# Fitting an antibody to nonpolar side chains and exposed backbone

A surface that mixes nonpolar side chains with exposed backbone poses a double problem: a binder must cover the greasy groups while replacing the hydrogen bonds that polar groups made with water. Here the surface belonged to a TIGR03667 family PPOX class F420-dependent oxidoreductase from Actinomycetes, and the binder was an antibody Fv.

Target sequence: MTFEMTDQVLRRLTDDTLVWLTTVTPSGRPAPRLVWFMWLDGASDPSQDAARLAPSRSACLIYSQPGAAKLRHIAVNDRVTLNFNSNELGGDAIVLAGRAELVPDAPSAAEVPGLLAKYAEMLAAIGMTAEHFTGTYTVAMRVIPDHAWTVSA

Starting design: VH: QVQLQQSGPRLVRPSQTLSLTCAISGDSVDFRLLGWSWIRQSPSRGLEWLGRTLPAFDGYNDYAVSVKSRITVNPDTSRNQFTLQLNSVTPEDTALYYCARYRIEIELFGSDYWGQGTLVTVSS VL: QSALTQPASVSGSPGQSITISCTGTSSNIGANNYVSWYQQHPDKAPKVLLYDVSTRLSGVSSRFSGSKSGNTASLTISGLQAEDQADYHCSSFVPDKGFVFGGGTKLTVL

A model of the two together, with the target as the first chain:
């Protein structure tokens, strides 16, 4: 099955800040958690796409604290899912499957255009300044989707 | 029904480590937009926030300046609980200790569920 | 961090209204609306009444109201009842610094 970037999927990738990232532990247990993400649209990873029609250059960028369990999980098994919450009736549901990898020599989160603006409301909700976030969440990873399941809104 | 149940010693000697446990039922320590706090109360100091853990955010921890050199707050997902460790206690650490929850999703910067309290005396 | 200043005690008769003040600084109460109020009966844990200055938690009576002006937050209890006799605490949240509390106010219902 080929990855299809529909308007529905693109809207959620653009508008949502939270997604459930499921990694696999070394013992094979699925391990979901909420993460903050930003959809990157660009040429950063065209060589990693399995020649799919669209998006050929795009990934979900995630910043993490050093030593987080999800980083150890993807070092052993890079297969992951991204699950978006549905509406109350089970519509507008999106699941993306793909591969996760560390971003070598990644910029600070402060240097990624639009990232701190996208995170601003959630940073306020947990009582963390942008400066504190960027000094603490210093490891970047990305998820390159290769499959999607959707239920329309 | 969310409940917070505290356990731990009621008498600790000076220079030792105070360790308290807060067991959670009706909720999960690591899968919600929730924060888990330790707060203490004494007649001379009133209510004092000590620190919090945000397990859903890579286990982010945040501590009061007055104790940050001596405190650790840890979630334990396998037992659905979180702990307080306060090192090098003195008689000034004698207080009634509470664990508490707060909710990030509504920006409730106030604790909506509290443990029963544990009175800890620090003396020789 | 600066302590929030509350009166040590206030009193009122059943049916009256009373107001408890909570004075901080431009760095805490004056900086944002992360102000909460707690009620604490003897030998019980505190119970949150209000957050965001004036938002009542579900199930809290409309007799409890909150406001803020400058560096001072206020809790007003109208139609006092015997059950309102308790200690009342204010708190402020400051990003990256955490929570600070007032010293508490003992309310006596005469």
């Amino acid at each position: 099955m080929t990855f299809e970037m529909t308007d529905q999927v693109l809207r959620r990738l653009t508008d949502d800040t939270l997604v459930w990232l499921t990694t696999v532990t070394p013992s094979g247990r699925p391990a979901p958690r909420l993460v903050w993400f930003m959809w990157l649209d660009g040429a950063s990873d065209p060589s990693q796409d399995a020649a799919r029609l669209a998006p050929s250059r795009s990934a979900c960028l995630i910043y993490s604290q050093p030593g987080a369990a999800k980083l150890r999980h993807i070092a052993v098994n890079d297969r992951v899912t991204l699950n978006f919450n549905s509406n109350e009736l089970g519509g507008d549901a999106i699941v993306l499957a793909g591969r996760a990898e560390l971003v070598p020599d990644a910029p600070s989160a402060a240097e990624v255009p639009g990232l701190l603006a996208k995170y601003a409301e959630m940073l306020a909700a947990i009582g963390m300044t942008a400066e504190h976030f960027t000094g603490t969440y210093t490891v970047a990873m990305r998820v390159i989707p290769d499959h999607a399941w959707t239920v329309s809104a | 029904q969310v409940q917070l149940q505290q356990s731990g010693p009621r008498l600790v000697r000076p220079s030792q480590t105070l360790s308290l446990t807060c067991a959670i039922s009706g909720d999960s320590v690591d899968f919600r937009l929730l924060g888990w706090s330790w707060i203490r109360q004494s007649p001379s100091r009133g209510l004092e926030w000590l620190g919090r853990t945000l397990p859903a955010f890579d286990g982010y921890n945040d501590y009061a300046v007055s104790v940050k050199s001596r405190i650790t707050v840890n979630p334990d997902t396998s037992r659905n609980q979180f702990t307080l460790q306060l090192n090098s206690v003195t008689p000034e650490d004698t207080a009634l200790y509470y664990c508490a929850r707060y909710r990030i999703e509504i920006e409730l910067f106030g604790s909506d569920y509290w443990g029963q309290g544990t009175l800890v005396t620090v003396s020789s | 961090q600066s302590a929030l200043t509350q009166p040590a005690s206030v009193s009122g008769s059943p049916g009256q209204s009373i107001t408890i003040s909570c004075t901080g600084t431009s760095s805490n109460i004056g900086a944002n609306n992360y102000v909460s109020w707690y009620q604490q009966h003897p030998d019980k844990a505190p119970k949150v009444l209000l957050y965001d200055v004036s938002t009542r938690l579900s199930g809290v009576s409309s007799r409890f109201s909150g406001s803020k002006s400058g560096n001072t937050a206020s809790l007003t209890i109208s139609g006092l009842q015997a059950e309102d006799q308790a200690d009342y605490h204010c708190s402020s949240f400051v990003p990256d610094k955490g929570f600070v509390f007032g010293g508490g106010t003992k309310l006596t219902v005469l």

All structures and binding outcomes came from computation, not from laboratory measurement. Binder residues are labelled VH or VL, and unlabelled residues belong to the target. Numbering runs sequentially along each chain. Each mutant was built on and compared with the reference, the best design up to that point.

## VH p.Arg32Tyr

VH Arg32, in CDR-H1, had no steady contact with the target. With tyrosine there, predicted binding was stronger, and the mutant became the reference. The new side chain lay against Leu18, Leu34 and Met122 and hydrogen-bonded to Trp36. A ring with a polar tip probably suited this largely nonpolar patch better than a flexible cation.

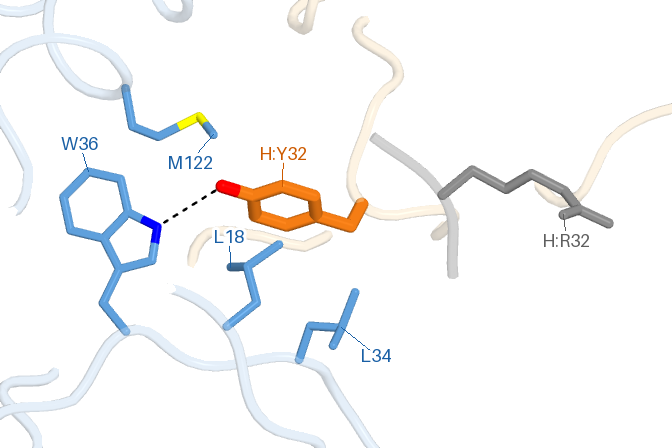
VH p.Arg32Tyr, with the old side chain gray, the new one orange, and target Leu18, Leu34, Trp36 and Met122 blue. These views use one predicted model apiece and draw its polar contacts as dashes; the description keeps to bonds found in a majority of the models.

## VH p.Arg52Gln

In CDR-H2, VH Arg52 hydrogen-bonded to the backbone of Ile126. The glutamine mutant greatly underperformed in silico and was set aside. It could not be placed reliably on the target, perhaps because the shorter, neutral side chain could not maintain that bond.

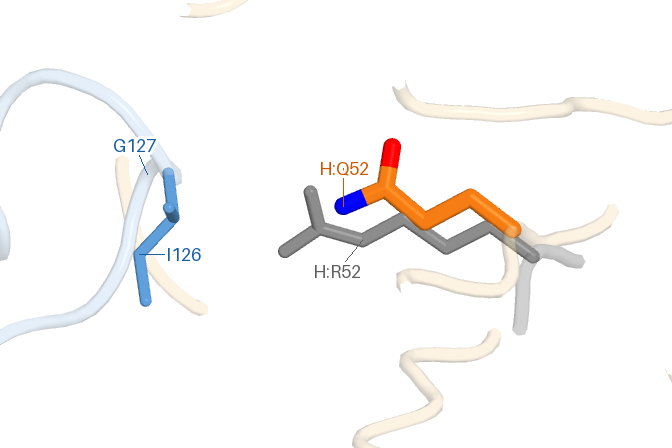
VH p.Arg52Gln beside target Ile126 and Gly127.

## VL p.Phe93Met

VL Phe93, in CDR-L3, rested against Gly127. Methionine left predicted binding essentially unchanged, and the reference kept phenylalanine. The replacement touched the same glycine, suggesting that this contact needed nonpolar bulk more than aromaticity.

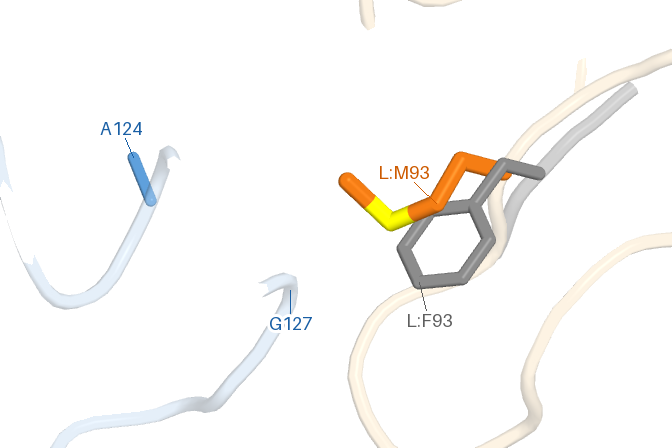
VL p.Phe93Met beside target Ala124 and Gly127.

## VH p.Phe57Leu + VH p.Tyr60Phe + VL p.Val94Ala

In CDR-H2, VH Phe57 touched Trp36 and Ile126 while its backbone hydrogen-bonded to Gln65 and Tyr137. VH Tyr60 met Met128, His132 and Thr136, hydrogen-bonding to the histidine. VL Val94, in CDR-L3, had no lasting contact.

Predicted binding was far weaker, so the reference stood. No dependable complex emerged. Losing a ring at VH 57 or a hydroxyl at VH 60 may have mattered, but the effects were inseparable.

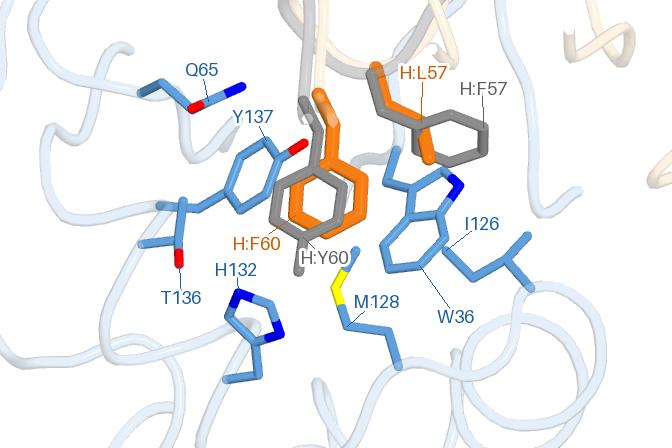
VH p.Phe57Leu + VH p.Tyr60Phe with target Trp36, Ile126, Met128 and His132.

## VH p.Asp58Gln + VH p.Ile104Trp + VL p.Asp96Asn

VH Asp58, in CDR-H2, formed a salt bridge with Lys70, hydrogen-bonded with Gln65 and touched Ala68 and Tyr137. VH Ile104, in CDR-H3, covered Ala125 and Ile126. VL Asp96, in CDR-L3, hydrogen-bonded to Thr129 and His132 and, backbone to backbone, to Gly127.

Together the substitutions were expected to hurt severely, and none was kept. The binding geometry was uncertain. Removing the negative charges or crowding the helix with tryptophan could each have contributed.

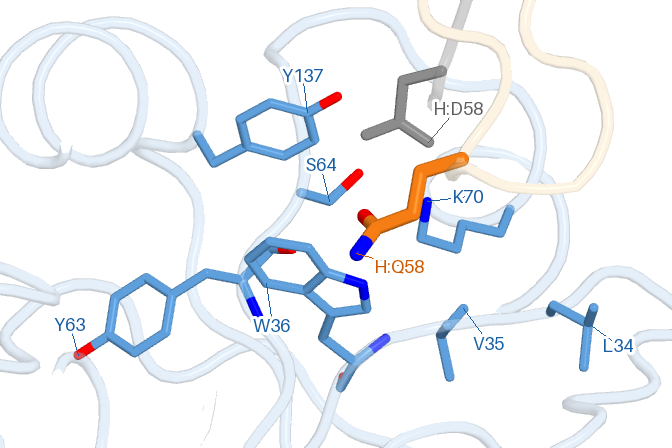
VH p.Asp58Gln with target Trp36, Ser64, Lys70 and Tyr137.

## VH p.Asp58Leu + VH p.Tyr60Phe + VL p.Asp96Asn

This mutant altered VH Asp58, the partner of Lys70, along with VH Tyr60 and VL Asp96, both hydrogen-bonded to His132. It underperformed badly in silico and was dropped. No trustworthy arrangement was found. Lost polar interactions were a plausible cause, although no single substitution could be blamed.

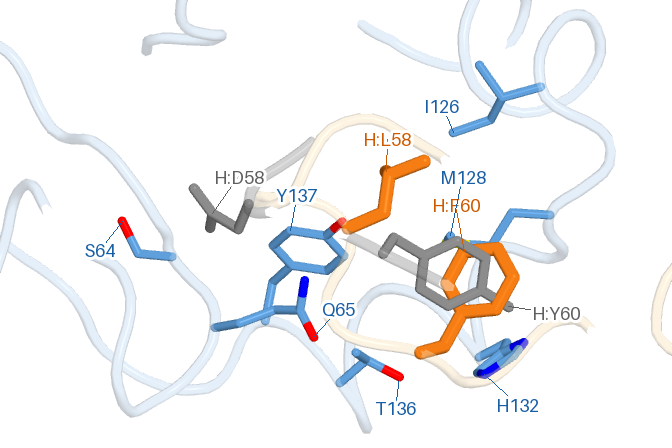
VH p.Asp58Leu + VH p.Tyr60Phe, laid onto the reference pose, near target Ser64, Gln65, His132 and Tyr137.

## VL p.Asp96Leu

Leucine replaced VL Asp96, which hydrogen-bonded to Gly127, Thr129 and His132. Predicted binding became far weaker, and aspartate stayed. Leucine still touched Thr129 but made none of those bonds, probably because a hydrocarbon could not anchor the loop against these polar groups. Elsewhere, VH Tyr32 lost its bond to Trp36 and VH Ile104 its contact with Ala125.

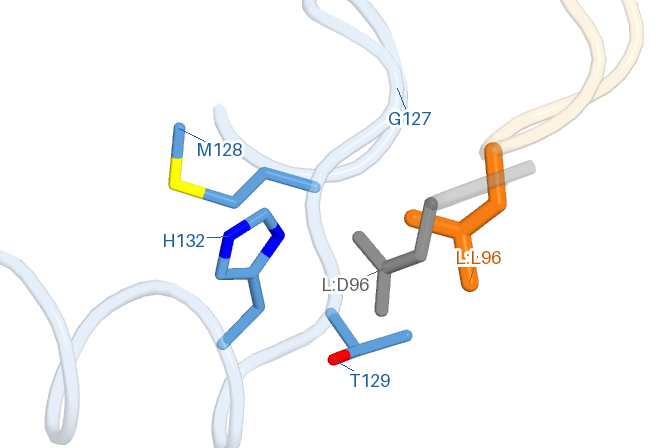
VL p.Asp96Leu with target Gly127, Met128, Thr129 and His132.

## VH p.Tyr32Ile + VH p.Ala56Gly + VH p.Ile104Leu

VH Tyr32 occupied the patch around Leu34, which VH Ala56 of CDR-H2 only grazed, and VH Ile104 spanned Ala125 and Ile126. The combination was expected to hurt and was not adopted.

VH Ile32 reached only Leu34, VH Gly56 still grazed it, and VH Leu104 retained only Ile126. VH Asp58 exchanged its Ala68 contact for a hydrogen bond to Ser64, while VL Asp96 lost its bond to His132. Reduced nonpolar coverage was one likely cost.

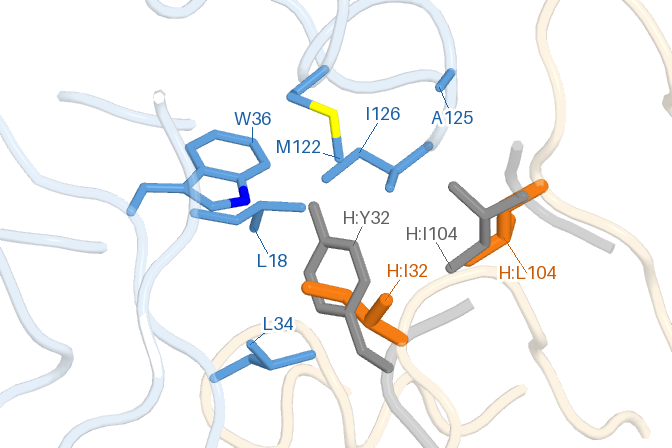
VH p.Tyr32Ile + VH p.Ile104Leu with target Leu18, Leu34, Ala125 and Ile126.

## VH p.Tyr60Asn

VH Tyr60 lay across Met128, His132 and Thr136 and hydrogen-bonded to His132. With asparagine, predicted binding was much weaker, leaving the reference unchanged. The complex could not be modelled with confidence. A small amide apparently could not replace the reach and broad surface of tyrosine.

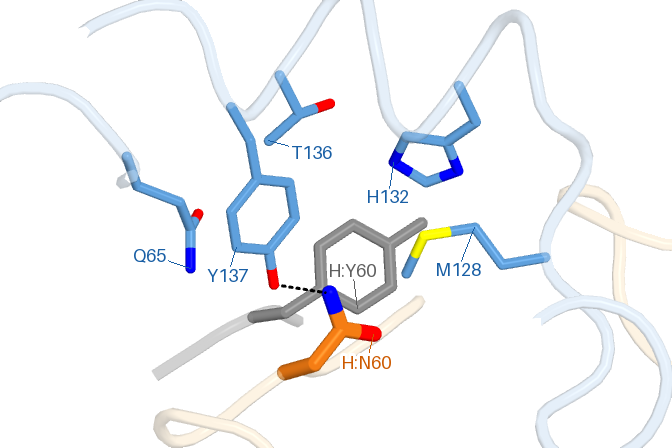
VH p.Tyr60Asn with target Met128, His132 and Thr136.

## VH p.Tyr32Leu

VH Tyr32 contacted Leu18, Leu34, Met122 and Trp36. The leucine mutant underperformed in silico, so tyrosine remained. Of those partners leucine kept only Leu34, suggesting that hydrophobicity alone was insufficient without tyrosine's length and hydroxyl.

CDR-H2 contacts also shifted. VH Leu54 gained Ile126, VH Phe57 gained Met122 but lost its bond to Gln65, and VH Asp58 traded Ala68 for Ser64.

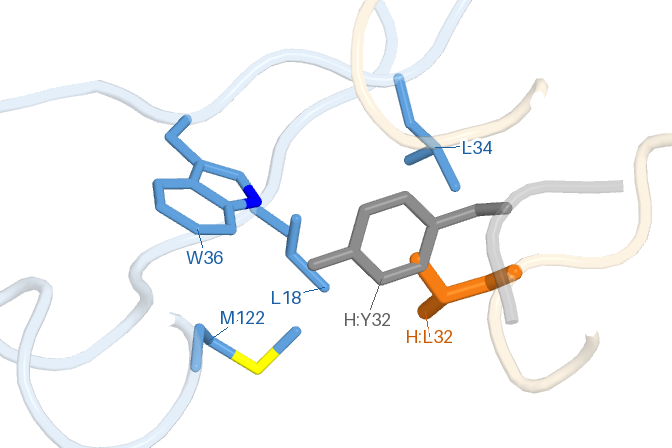
VH p.Tyr32Leu with target Leu18, Leu34, Trp36 and Met122.

## VH p.Phe31Ser + VH p.Phe57Tyr + VH p.Glu107Gly

Neither VH Phe31 in CDR-H1 nor VH Glu107 in CDR-H3 had a steady partner in the reference, whereas VH Phe57 engaged Trp36, Gln65, Ile126 and Tyr137. Predicted binding was far stronger, and this mutant became the reference.

VH Tyr57 kept only the Ile126 contact and the backbone bond to Tyr137, and the serine and glycine made no lasting contacts. VH Asp58 lost Ala68, but VH Leu54 now met Ile126, and VH Ile106 reached Glu121 and Ala124. Glycine may have let CDR-H3 settle against the helix, although no substitution was tested alone.

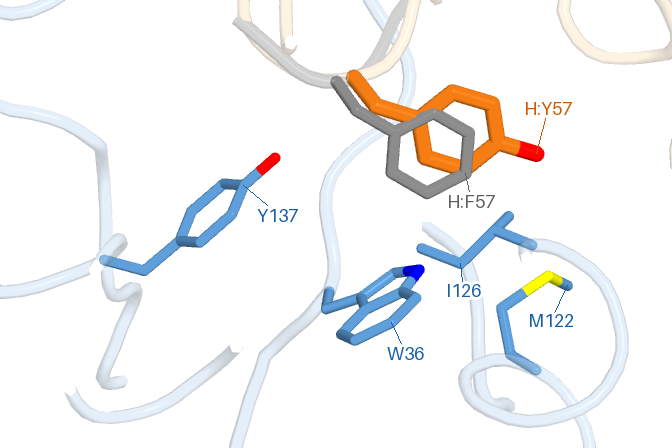
VH p.Phe57Tyr with target Trp36, Met122, Ile126 and Tyr137.

## VH p.Ile104Leu

VH Ile104 still touched Ala125 and Ile126. Exchanging it for its isomer was expected to hurt, and the reference was retained. Leucine contacted only Ile126, while VH Leu54 lost Ile126 and VH Ile106 lost Glu121. Branching nearer the backbone probably fitted this helix better.

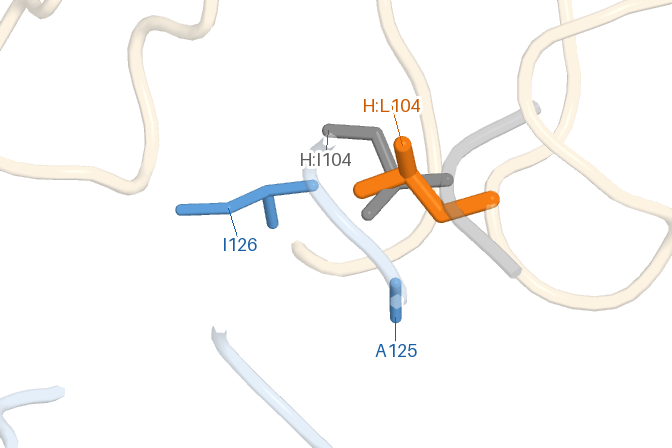
VH p.Ile104Leu beside target Ala125 and Ile126.

## VH p.Tyr32Phe + VH p.Leu54Glu + VL p.Asp96Asn

VH Tyr32 hydrogen-bonded to Trp36, VH Leu54 of CDR-H2 leaned on Ile126, and VL Asp96 engaged Gly127, Thr129 and His132. In silico the mutant underperformed by a wide margin and was discarded. Its placement was unreliable. Possible causes included the missing hydroxyl, a charge beside nonpolar Ile126 and the neutralized aspartate.

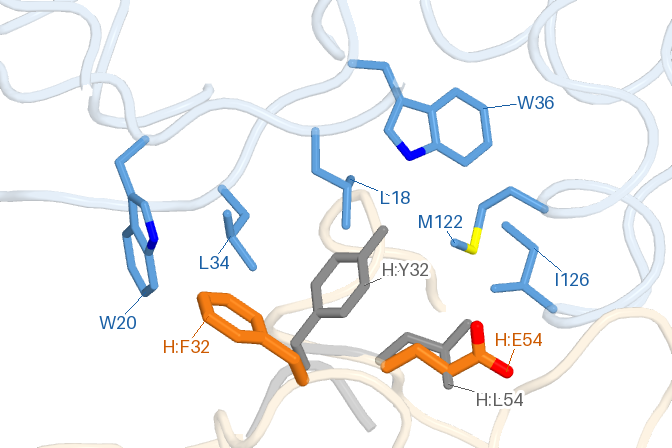
VH p.Tyr32Phe + VH p.Leu54Glu, laid onto the reference pose, near target Leu34, Trp36, Met122 and Ile126.

## VH p.Tyr102Arg + VH p.Ile104Leu + VH p.Gly110Tyr

Within CDR-H3, VH Tyr102 and VH Gly110 lacked steady contacts, and VH Ile104 met Ala125 and Ile126. The mutant outperformed the reference in silico and replaced it.

VH Arg102 hydrogen-bonded to the backbone of Ala125, VH Leu104 touched only Ile126, and VH Tyr110 found no stable partner. Because leucine alone had been unfavorable, the gain probably came from one or both of the other substitutions, with the arginine's bond offering a visible explanation.

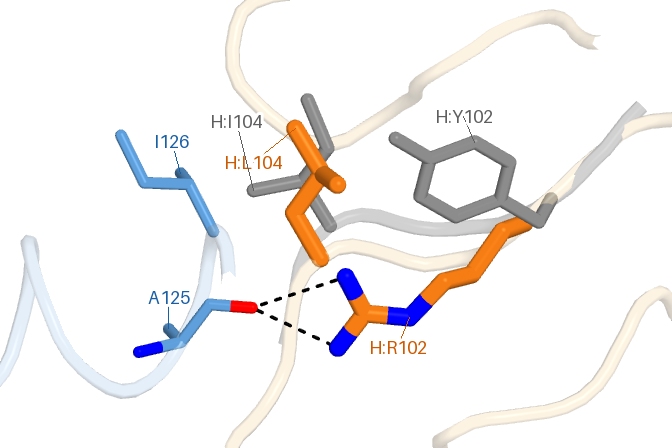
VH p.Tyr102Arg + VH p.Ile104Leu beside target Ala125 and Ile126.

## VH p.Tyr32Lys + VH p.Tyr57Val + VL p.Asp96Leu

In this reference, VH Tyr32 covered the Leu34 patch, VH Tyr57 contacted Trp36, Ile126 and Tyr137, and VL Asp96 bonded to Gly127 and Thr129. Predicted binding was far weaker, and the substitutions were rejected. No convincing complex formed in the model. Leucine at VL 96 had been very costly alone, and removing both aromatic rings may have added to the damage.

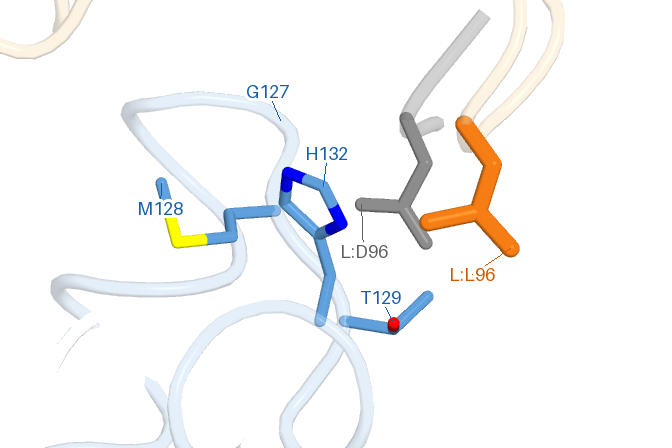
VL p.Asp96Leu, laid onto the reference pose, near target Gly127, Thr129 and His132.

## What the target asks of a binder

The best design carried VH p.Phe31Ser + VH p.Arg32Tyr + VH p.Phe57Tyr + VH p.Tyr102Arg + VH p.Ile104Leu + VH p.Glu107Gly + VH p.Gly110Tyr. It far outperformed the start in silico, with a confidently modelled interface.

Final design: VH: QVQLQQSGPRLVRPSQTLSLTCAISGDSVDSYLLGWSWIRQSPSRGLEWLGRTLPAYDGYNDYAVSVKSRITVNPDTSRNQFTLQLNSVTPEDTALYYCARRRLEIGLFYSDYWGQGTLVTVSS VL: QSALTQPASVSGSPGQSITISCTGTSSNIGANNYVSWYQQHPDKAPKVLLYDVSTRLSGVSSRFSGSKSGNTASLTISGLQAEDQADYHCSSFVPDKGFVFGGGTKLTVL

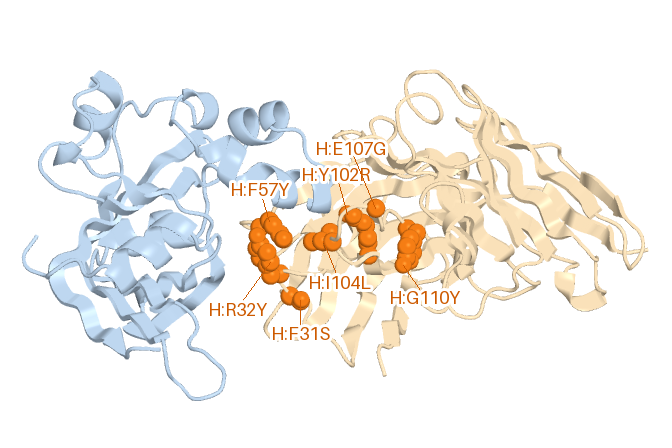
The final complex, with the target pale blue, the binder pale orange and side chains that differ from the start as orange spheres.

The predictions favored tyrosine at VH 32 and VH 60, where a ring could cover nonpolar surface while hydrogen-bonding to Trp36 or His132. They also favored polar partners for the backbone from Ile126 to Thr129, namely arginine at VH 52 and aspartate at VL 96. Nonpolar side chains completed the fit: isoleucine was preferred to leucine at VH 104 when compared alone, and VL 93 accepted phenylalanine or methionine.

Evidence from combined substitutions, and therefore less certain, supported leucine at VH 54 and an aromatic ring at VH 57 beside Ile126, aspartate at VH 58 opposite Lys70, arginine at VH 102 and glycine at VH 107. The clearest changes to avoid, according to the predictions, were shrinking the tyrosines at VH 32 and VH 60, shortening VH Arg52 to a neutral amide, and replacing the carboxylate of VL Asp96 with hydrocarbon.